The target is a bacterial HIT domain-containing protein, with this sequence: MSSVFTKIINGELPGRFVYRDDAVVVFLTIEPLRYGHVLVVPVEEVDKWTDLDPRIWGRVNEVAQNVGRAVIEAFGSSRAGYIIAGFDVPHAHIHVFPTDRMSEYDFANQMAADATDPAKMDEAAEKIRAALGTDENGRPH

The starting design is a 78-residue minibinder: MSSSSDDVDYLLRILRQLARSFRAFGSEEAEAILAEFKREFRRIFAAHGSSSDSDDFFARLTRFYKYYQRRYEELKRR

Computed backbone of the complex, before any changes:
Amino acid sequence: MSSVFTKIINGELPGRFVYRDDAVVVFLTIEPLRYGHVLVVPVEEVDKWTDLDPRIWGRVNEVAQNVGRAVIEAFGSSRAGYIIAGFDVPHAHIHVFPTDRMSEYDFANQMAADATDPAKMDEAAEKIRAALGTDENGRPH
Amino acid sequence: MSSSSDDVDYLLRILRQLARSFRAFGSEEAEAILAEFKREFRRIFAAHGSSSDSDDFFARLTRFYKYYQRRYEELKRR
């Protein structure tokens, strides 16, 4: 049985992709802490990040670091946030988001999907892609 | 693939965002498409209420999403 994230990766469910290669996919969460909040997700479906192959784990973090730099560039934030939680979807993923203060590290304050502005979501994806040099499917130019 | 409540819930959230995109677009054409969207969405739910096949429901919602996402992209191209 595939996870929701595997279905997004395979195109069975929609996503706003900003980066993609054979091992890692990055797309906007539909319920962001701030516009520009993405999920960095290994293609390999493993529930807990502590169970990932070390080489895949290393690649996931290389991508997360590049994406962190891209969200800072795209949004002008002082920092990029980095969170691993993993209680909702049994597929390892890293939350990366632009951030300027500790109070933004609170999932109780995430925007509901239907409260997001679709133009700002599209703009966020475009800005991150521009910073990463990727096309509308997240593939590097 | 078997559908689950998580898959349907995710897709319903995306559909609500798409409806908001049509509303935010603000043209007469976008409003007409949104009205159609709402009628067809209700029809899918009515049909599901008379059937308990959740794989069929997920497949119908997925096709519904792809159709209206395409309509929205075409509207943006103008």
């Amino acid at each position: 049985m595939s996870s929701v994230f595997t279905k997004i990766i395979n195109g069975e469910l929609p996503g706003r992709f900003v980066y993609r290669d054979d091992a890692v996919v990055v797309f906007l969460t539909i319920e962001p802490l701030r516009y520009g909040h993405v999920l960095v997700v290994p293609v390999e479906e493993v529930d807990k990040w502590t169970d990932l192959d070390p080489r895949i784990w290393g690649r996931v973090n290389e991508v997360a670091q590049n994406v962190g730099r891209a969200v800072i560039e795209a949004f002008g934030s002082s920092r990029a946030g980095y969170i691993i939680a993993g209680f909702d979807v049994p597929h390892a993923h890293i939350h990366v988001f632009p951030t300027d203060r500790m109070s933004e590290y609170d999932f109780a304050n995430q925007m509901a999907a239907d409260a997001t502005d679709p133009a700002k979501m599209d703009e966020a994806a475009e800005k991150i892609r521009a910073a990463l040099g990727t096309d509308e499917n997240g593939r590097p130019h | 693939m078997s559908s689950s409540s998580d898959d349907v819930d995710y897709l319903l959230r995306i559909l609500r965002q798409l409806a908001r995109s049509f509303r935010a677009f603000g043209s007469e054409e976008a409003e007409a498409i949104l009205a159609e969207f709402k009628r067809e969405f209700r029809r899918i739910f009515a049909a599901h209420g008379s059937s308990s096949d959740s794989d069929d429901f997920f497949a119908r919602l997925t096709r519904f999403y792809k159709y209206y996402q395409r309509r929205y992209e075409e509207l943006k191209r103008r």

On the target, the site combines a hydrophobic patch formed by Val4, Ile8, Leu13, Pro14 and Ile30 with a more polar stretch from Ala113 to Asp122. The binder lays its first helix across both, with its third helix alongside. Every structure and outcome here is computed, and nothing has been measured. Each round mutates the best design so far, the incumbent.

We begin with Tyr10Phe/Arg13Met/Gln17His in the first helix, and predicted affinity is lower. In the starting design, Tyr10 sits in the hydrophobic patch and hydrogen-bonds to the target's Pro14 backbone, Arg13 forms a salt bridge with the target's Glu31, and Gln17 hydrogen-bonds to its Thr116. The variant cannot be placed reliably. Losing the hydroxyl, the charge or the amide could each be responsible.

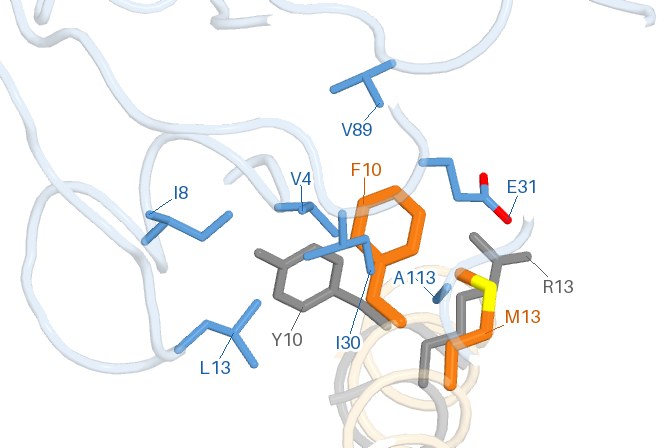
Tyr10Phe and Arg13Met near target Ile8, Leu13, Ile30 and Glu31, with old side chains in gray, new ones in orange and target residues in blue. In every panel, a dashed line is a polar contact in that particular model; only those that persist from model to model count as bonds in the text.

Next comes Met1Ser, which leaves predicted affinity about the same. Methionine, in the binder's opening loop, rests against the target's Lys7, while serine finds no lasting partner. That contact seems dispensable, and we keep the starting design.

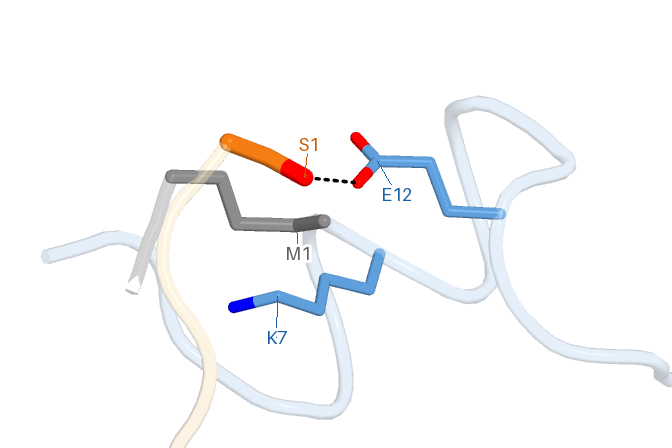
Met1Ser beside target Lys7 and Glu12.

With Tyr10Phe/Ile14Thr, predicted affinity is lower, and the pose is uncertain. The binder's Ile14 had covered the target's Pro14 and Ile30, and threonine offers less hydrophobic surface. Suspicion also falls on the missing tyrosine hydroxyl, as in the first round, but neither change is tested alone.

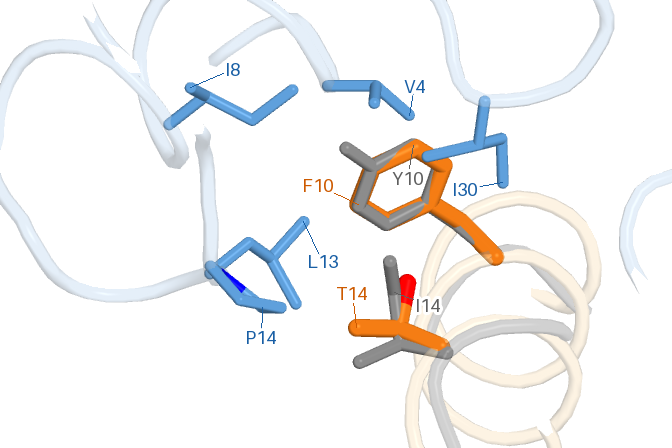
Tyr10Phe and Ile14Thr against target Val4, Ile8, Leu13, Pro14 and Ile30.

Thr62Gln, in the third helix, gives higher predicted affinity. Threonine only grazes the target's Glu12, whereas glutamine hydrogen-bonds to its backbone, so the extra reach probably pays. Meanwhile the binder's Leu11 gains contact with the target's Pro14, and Ile14 slips off the target's Ile30. This becomes the incumbent.

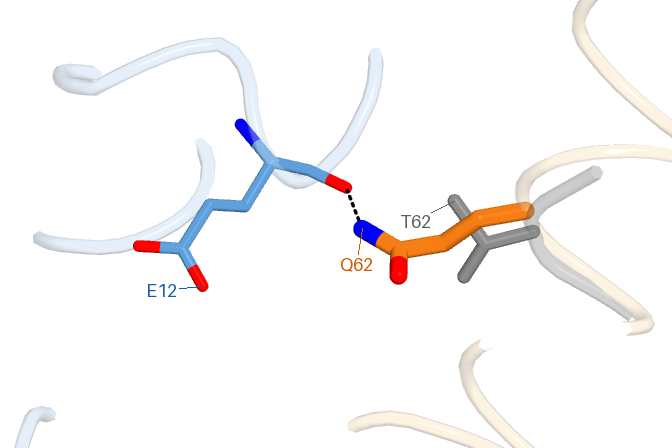
Thr62Gln next to target Glu12.

For Asp6Thr/Tyr65Gly, predicted affinity is lower. Position 6, in the first helix, is marginal with either side chain. Glycine, however, removes the ring that lay on the target's Pro14, and it tends to destabilize helices. The binder's Leu11 also leaves that proline, and Tyr10 loses its hydrogen bond there. Despite some new packing elsewhere, the loss around the proline is the likelier cause.

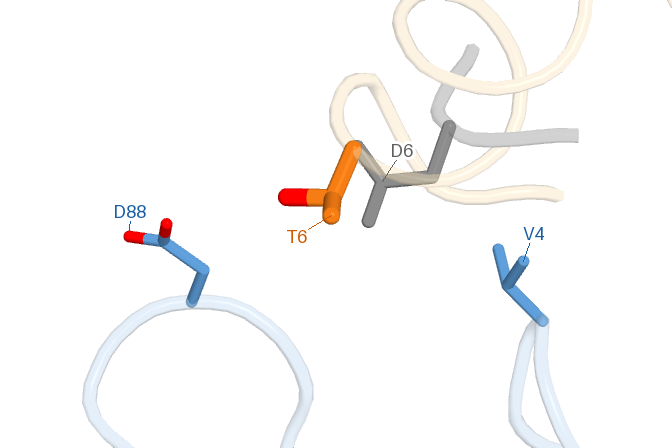
Asp6Thr near target Val4 and Asp88.

Ser2Trp/Tyr10Lys/Gln17Leu comes out with much lower predicted affinity and no dependable pose. Ser2 had no regular partner. Lysine at 10, though, would put a charge in the hydrophobic patch, and leucine cannot make Gln17's hydrogen bonds to the target's Thr116 and Ala113 backbone. Either could be costly.

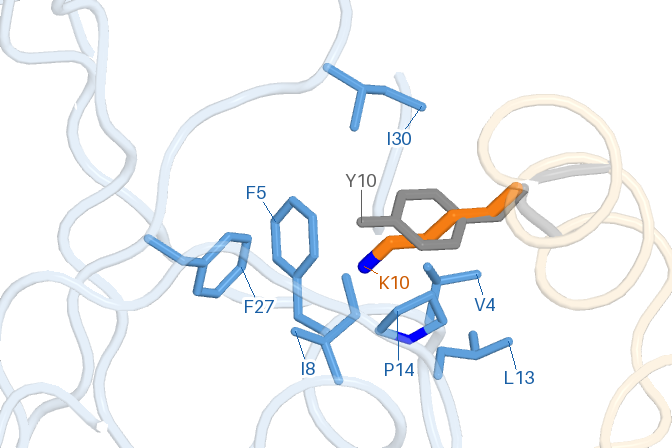
Tyr10Lys, laid onto the earlier pose, among target Val4, Ile8, Leu13, Pro14 and Ile30.

Now Gln17Lys is tried alone, and predicted affinity is much lower. With no trustworthy pose, we reason from the old contacts. Glutamine's amide can both donate and accept hydrogen bonds, while lysine only donates and would bring a positive charge near the target's Arg16. This position appears to want the amide.

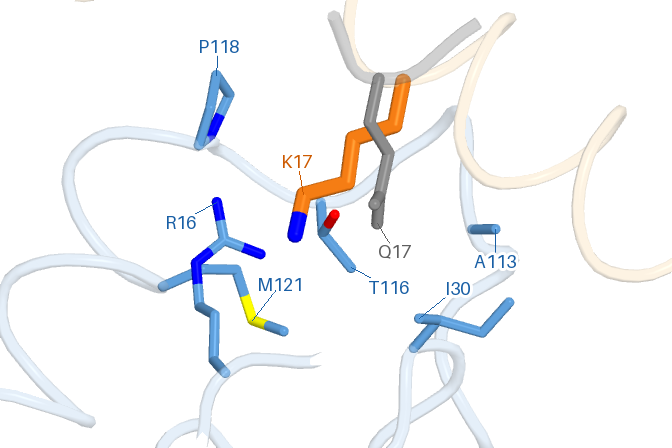
Gln17Lys near target Arg16, Ala113, Thr116 and Pro118.

Predicted affinity is higher with Arg13Lys, which we carry forward. Lysine preserves the salt bridge to the target's Glu31 and the packing on its Ile30 and Ala113, and now lies against Glu31 as well. The slimmer side chain may fit better, although the contacts change little and the binder's Leu11 loses touch with the target's Pro14.

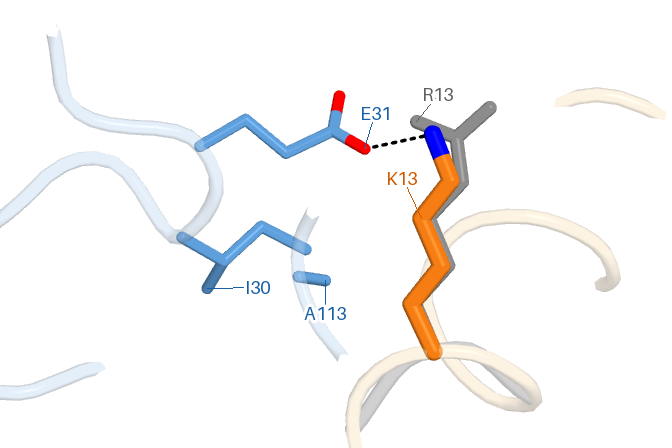
Arg13Lys with target Ile30, Glu31 and Ala113.

Farther along the first helix, Ala24Gln yields higher predicted affinity and joins the incumbent. Alanine makes no consistent contact, but glutamine reaches the target's Asp117 with a hydrogen bond, plausibly extending the interface. The binder's Leu11 returns to the target's Pro14, while Arg20 gives up a bond to the target's Ala115 backbone.

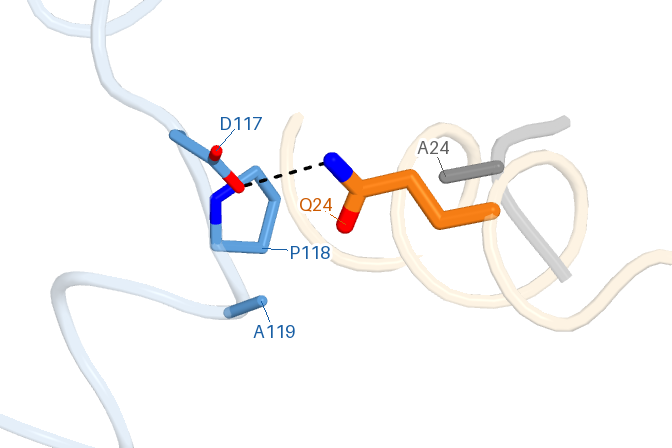
Ala24Gln beside target Asp117, Pro118 and Ala119.

After Ser2Gly, predicted affinity is essentially unchanged. Serine brushes the target's Met1, and glycine instead makes a backbone hydrogen bond to its Lys7. A bond from a flexible end may be worth little, and the mutation is not kept.

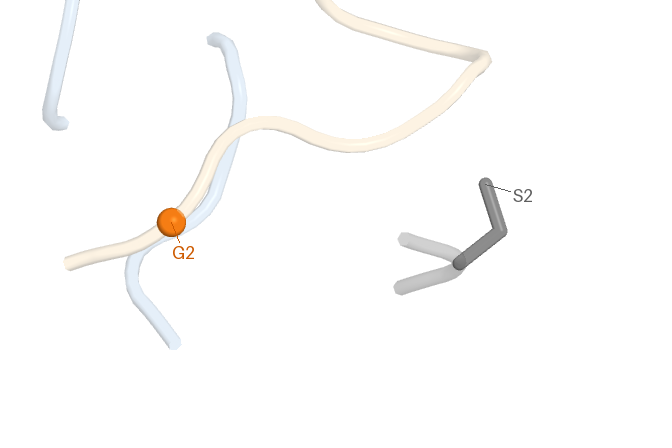
Ser2Gly, with the old binder laid onto the new pose and no target residue close enough to draw.

The next round tests Ile14Gln, and predicted affinity is higher. Glutamine still lies against the target's Pro14, as isoleucine did, but adds a hydrogen bond to its backbone. The binder's Gln17 also picks up the target's Arg16 and Pro118, and Arg20 trades a backbone bond for packing at the target's Asp114. An amide seems to suit this edge of the patch, where backbone is exposed, and Gln14 stays.

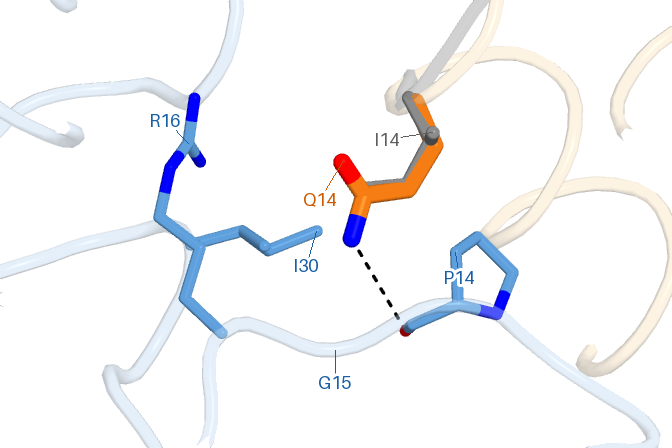
Ile14Gln near target Pro14, Gly15, Arg16 and Ile30.

Ser2Val makes no real difference to predicted affinity. Neither residue holds on to the target here, so the incumbent stands.

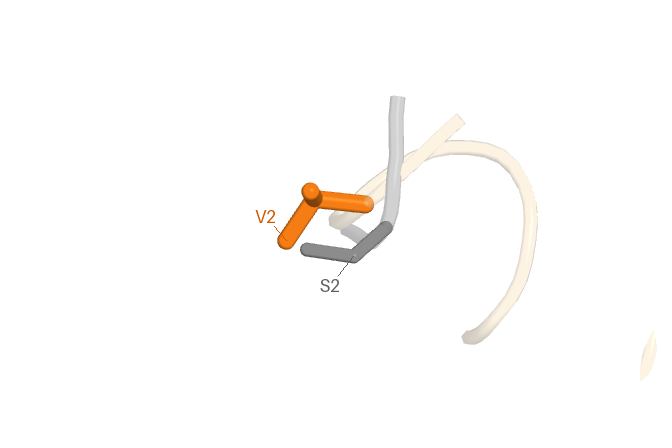
Ser2Val, with no target residue close enough to draw.

Under Leu11Asn/Lys13Ser/Phe58Val, predicted affinity is far lower, and the binder has no convincing placement. Leu11 and the third helix's Phe58 had both covered the target's Leu13, and their replacements are more polar and smaller, respectively. Serine cannot form Lys13's salt bridge to the target's Glu31. We cannot separate these losses.

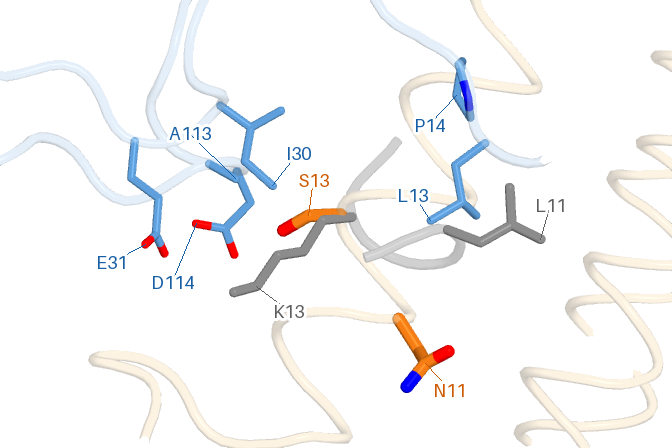
Lys13Ser and Leu11Asn near target Leu13, Pro14, Ile30 and Glu31.

Gln14Leu/Arg20Glu/Lys76Tyr gives much lower predicted affinity. Leucine fits against the target's Pro14 and Ile30 but forfeits the hydrogen bond. Arg20 had a salt bridge to the target's Asp114 and bonds to the backbone of its Ala113 and Thr116. Glutamate hardly reaches Asp114 and probably repels it, and the binder's Arg16 loses its own salt bridge there. Position 76 is peripheral with either residue.

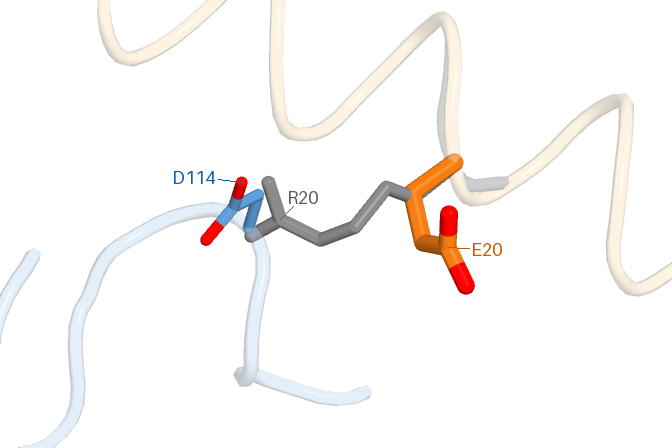
Arg20Glu near target Asp114, with the old binder laid onto the new pose.

Near the binder's N-terminus, Ser3Val/Asp6Gln produces higher predicted affinity, and both mutations are retained. Ser3 skimmed the target's Met1, and valine has no stable contact. Asp6 skimmed the target's Val4, whereas glutamine hydrogen-bonds to the backbone of its Asp88 and removes a negative charge near that acid. Arg20 also gains a bond to the target's Thr116. Gln6 looks the likelier contributor, though it is not isolated.

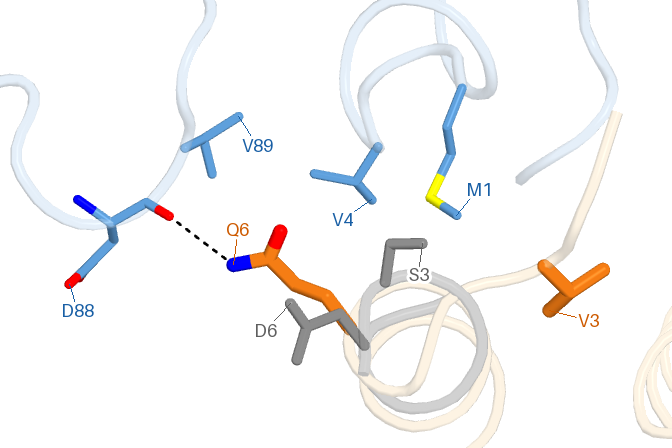
Asp6Gln and Ser3Val near target Met1, Val4, Asp88 and Val89.

With Met1Ser/Ser2Val/Tyr65Trp, predicted affinity is higher, giving a new incumbent. Tyrosine touched only the target's Pro14, while the larger tryptophan spreads over its Glu12, Leu13 and Pro14. The binder's Gln14 now meets the target's Ile30. Ser1 makes only a glancing contact, and Val2 exchanges packing on the target's Met1 for a backbone bond to its Lys7. Both terminal mutations were neutral singly in earlier designs, which points toward tryptophan without proving it.

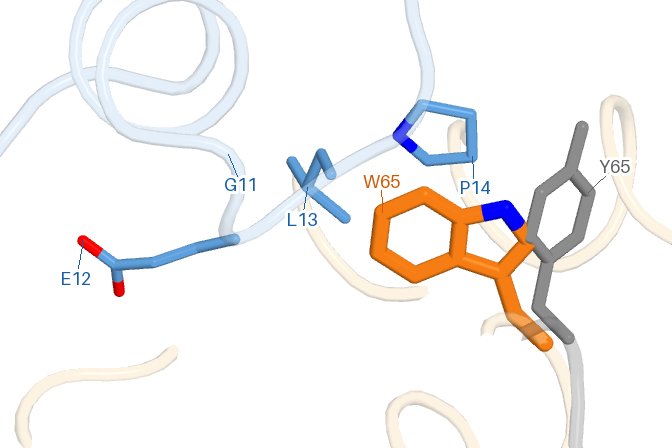
Tyr65Trp over target Gly11, Glu12, Leu13 and Pro14.

For Gln14Ile/Arg20Val/Tyr67Ser, predicted affinity is far lower. Isoleucine keeps the packing but drops the bond to the target's Pro14. Valine retains contact with the target's Pro118 but none of arginine's polar interactions, and the binder's Arg16 again parts from the target's Asp114. Position 67 engages the target in neither form. Since valine adds no charge, the loss of arginine may matter even without repulsion, although both Arg20 replacements come with the loss of Gln14.

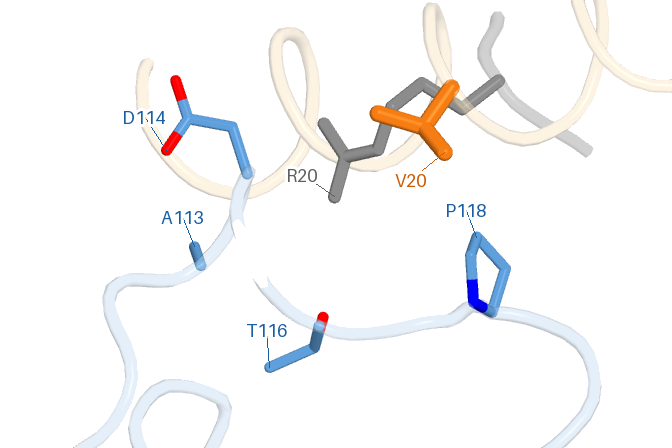
Arg20Val beside target Ala113, Asp114, Thr116 and Pro118.

The best design overall is therefore the one carrying Met1Ser/Ser2Val/Ser3Val/Asp6Gln/Arg13Lys/Ile14Gln/Ala24Gln/Thr62Gln/Tyr65Trp. Its predicted affinity is much higher than that of the starting design, and its interface is modelled with confidence.

Here is its sequence: SVVSSQDVDYLLKQLRQLARSFRQFGSEEAEAILAEFKREFRRIFAAHGSSSDSDDFFARLQRFWKYYQRRYEELKRR

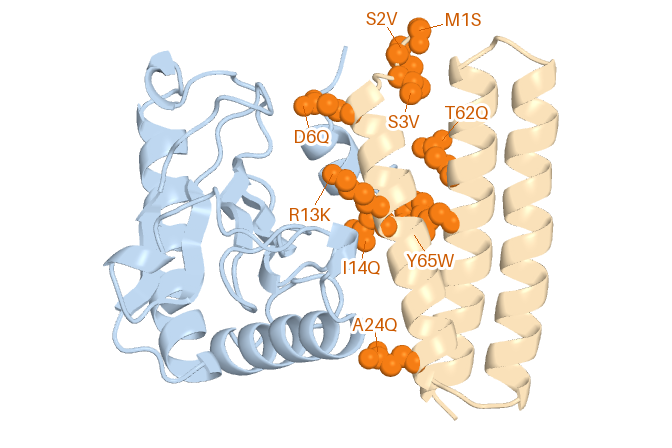
The final complex, with the target in pale blue, the binder in pale orange and side chains that differ from the start as orange spheres.

So what does this target want? The predictions favor hydrophobic cover for its Leu13 and Pro14, supplied by the binder's Tyr10, Leu11, Phe58 and a large aromatic at 65, with Tyr10 also hydrogen-bonding to the target's backbone. Around that core they favor glutamines. The clearest cases, from single mutations, are at binder positions 14, 17, 24 and 62, and position 6 is a probable addition. They also favor positive charges facing the target's acids: lysine at 13 for Glu31, and arginines at 16 and 20 for Asp114.

The predictions argue against lysine at 17 and, from combined mutations, against replacing Tyr10, shrinking the hydrophobic side chains, or putting an acidic or small nonpolar residue at 20. The binder's first two positions appear to matter little.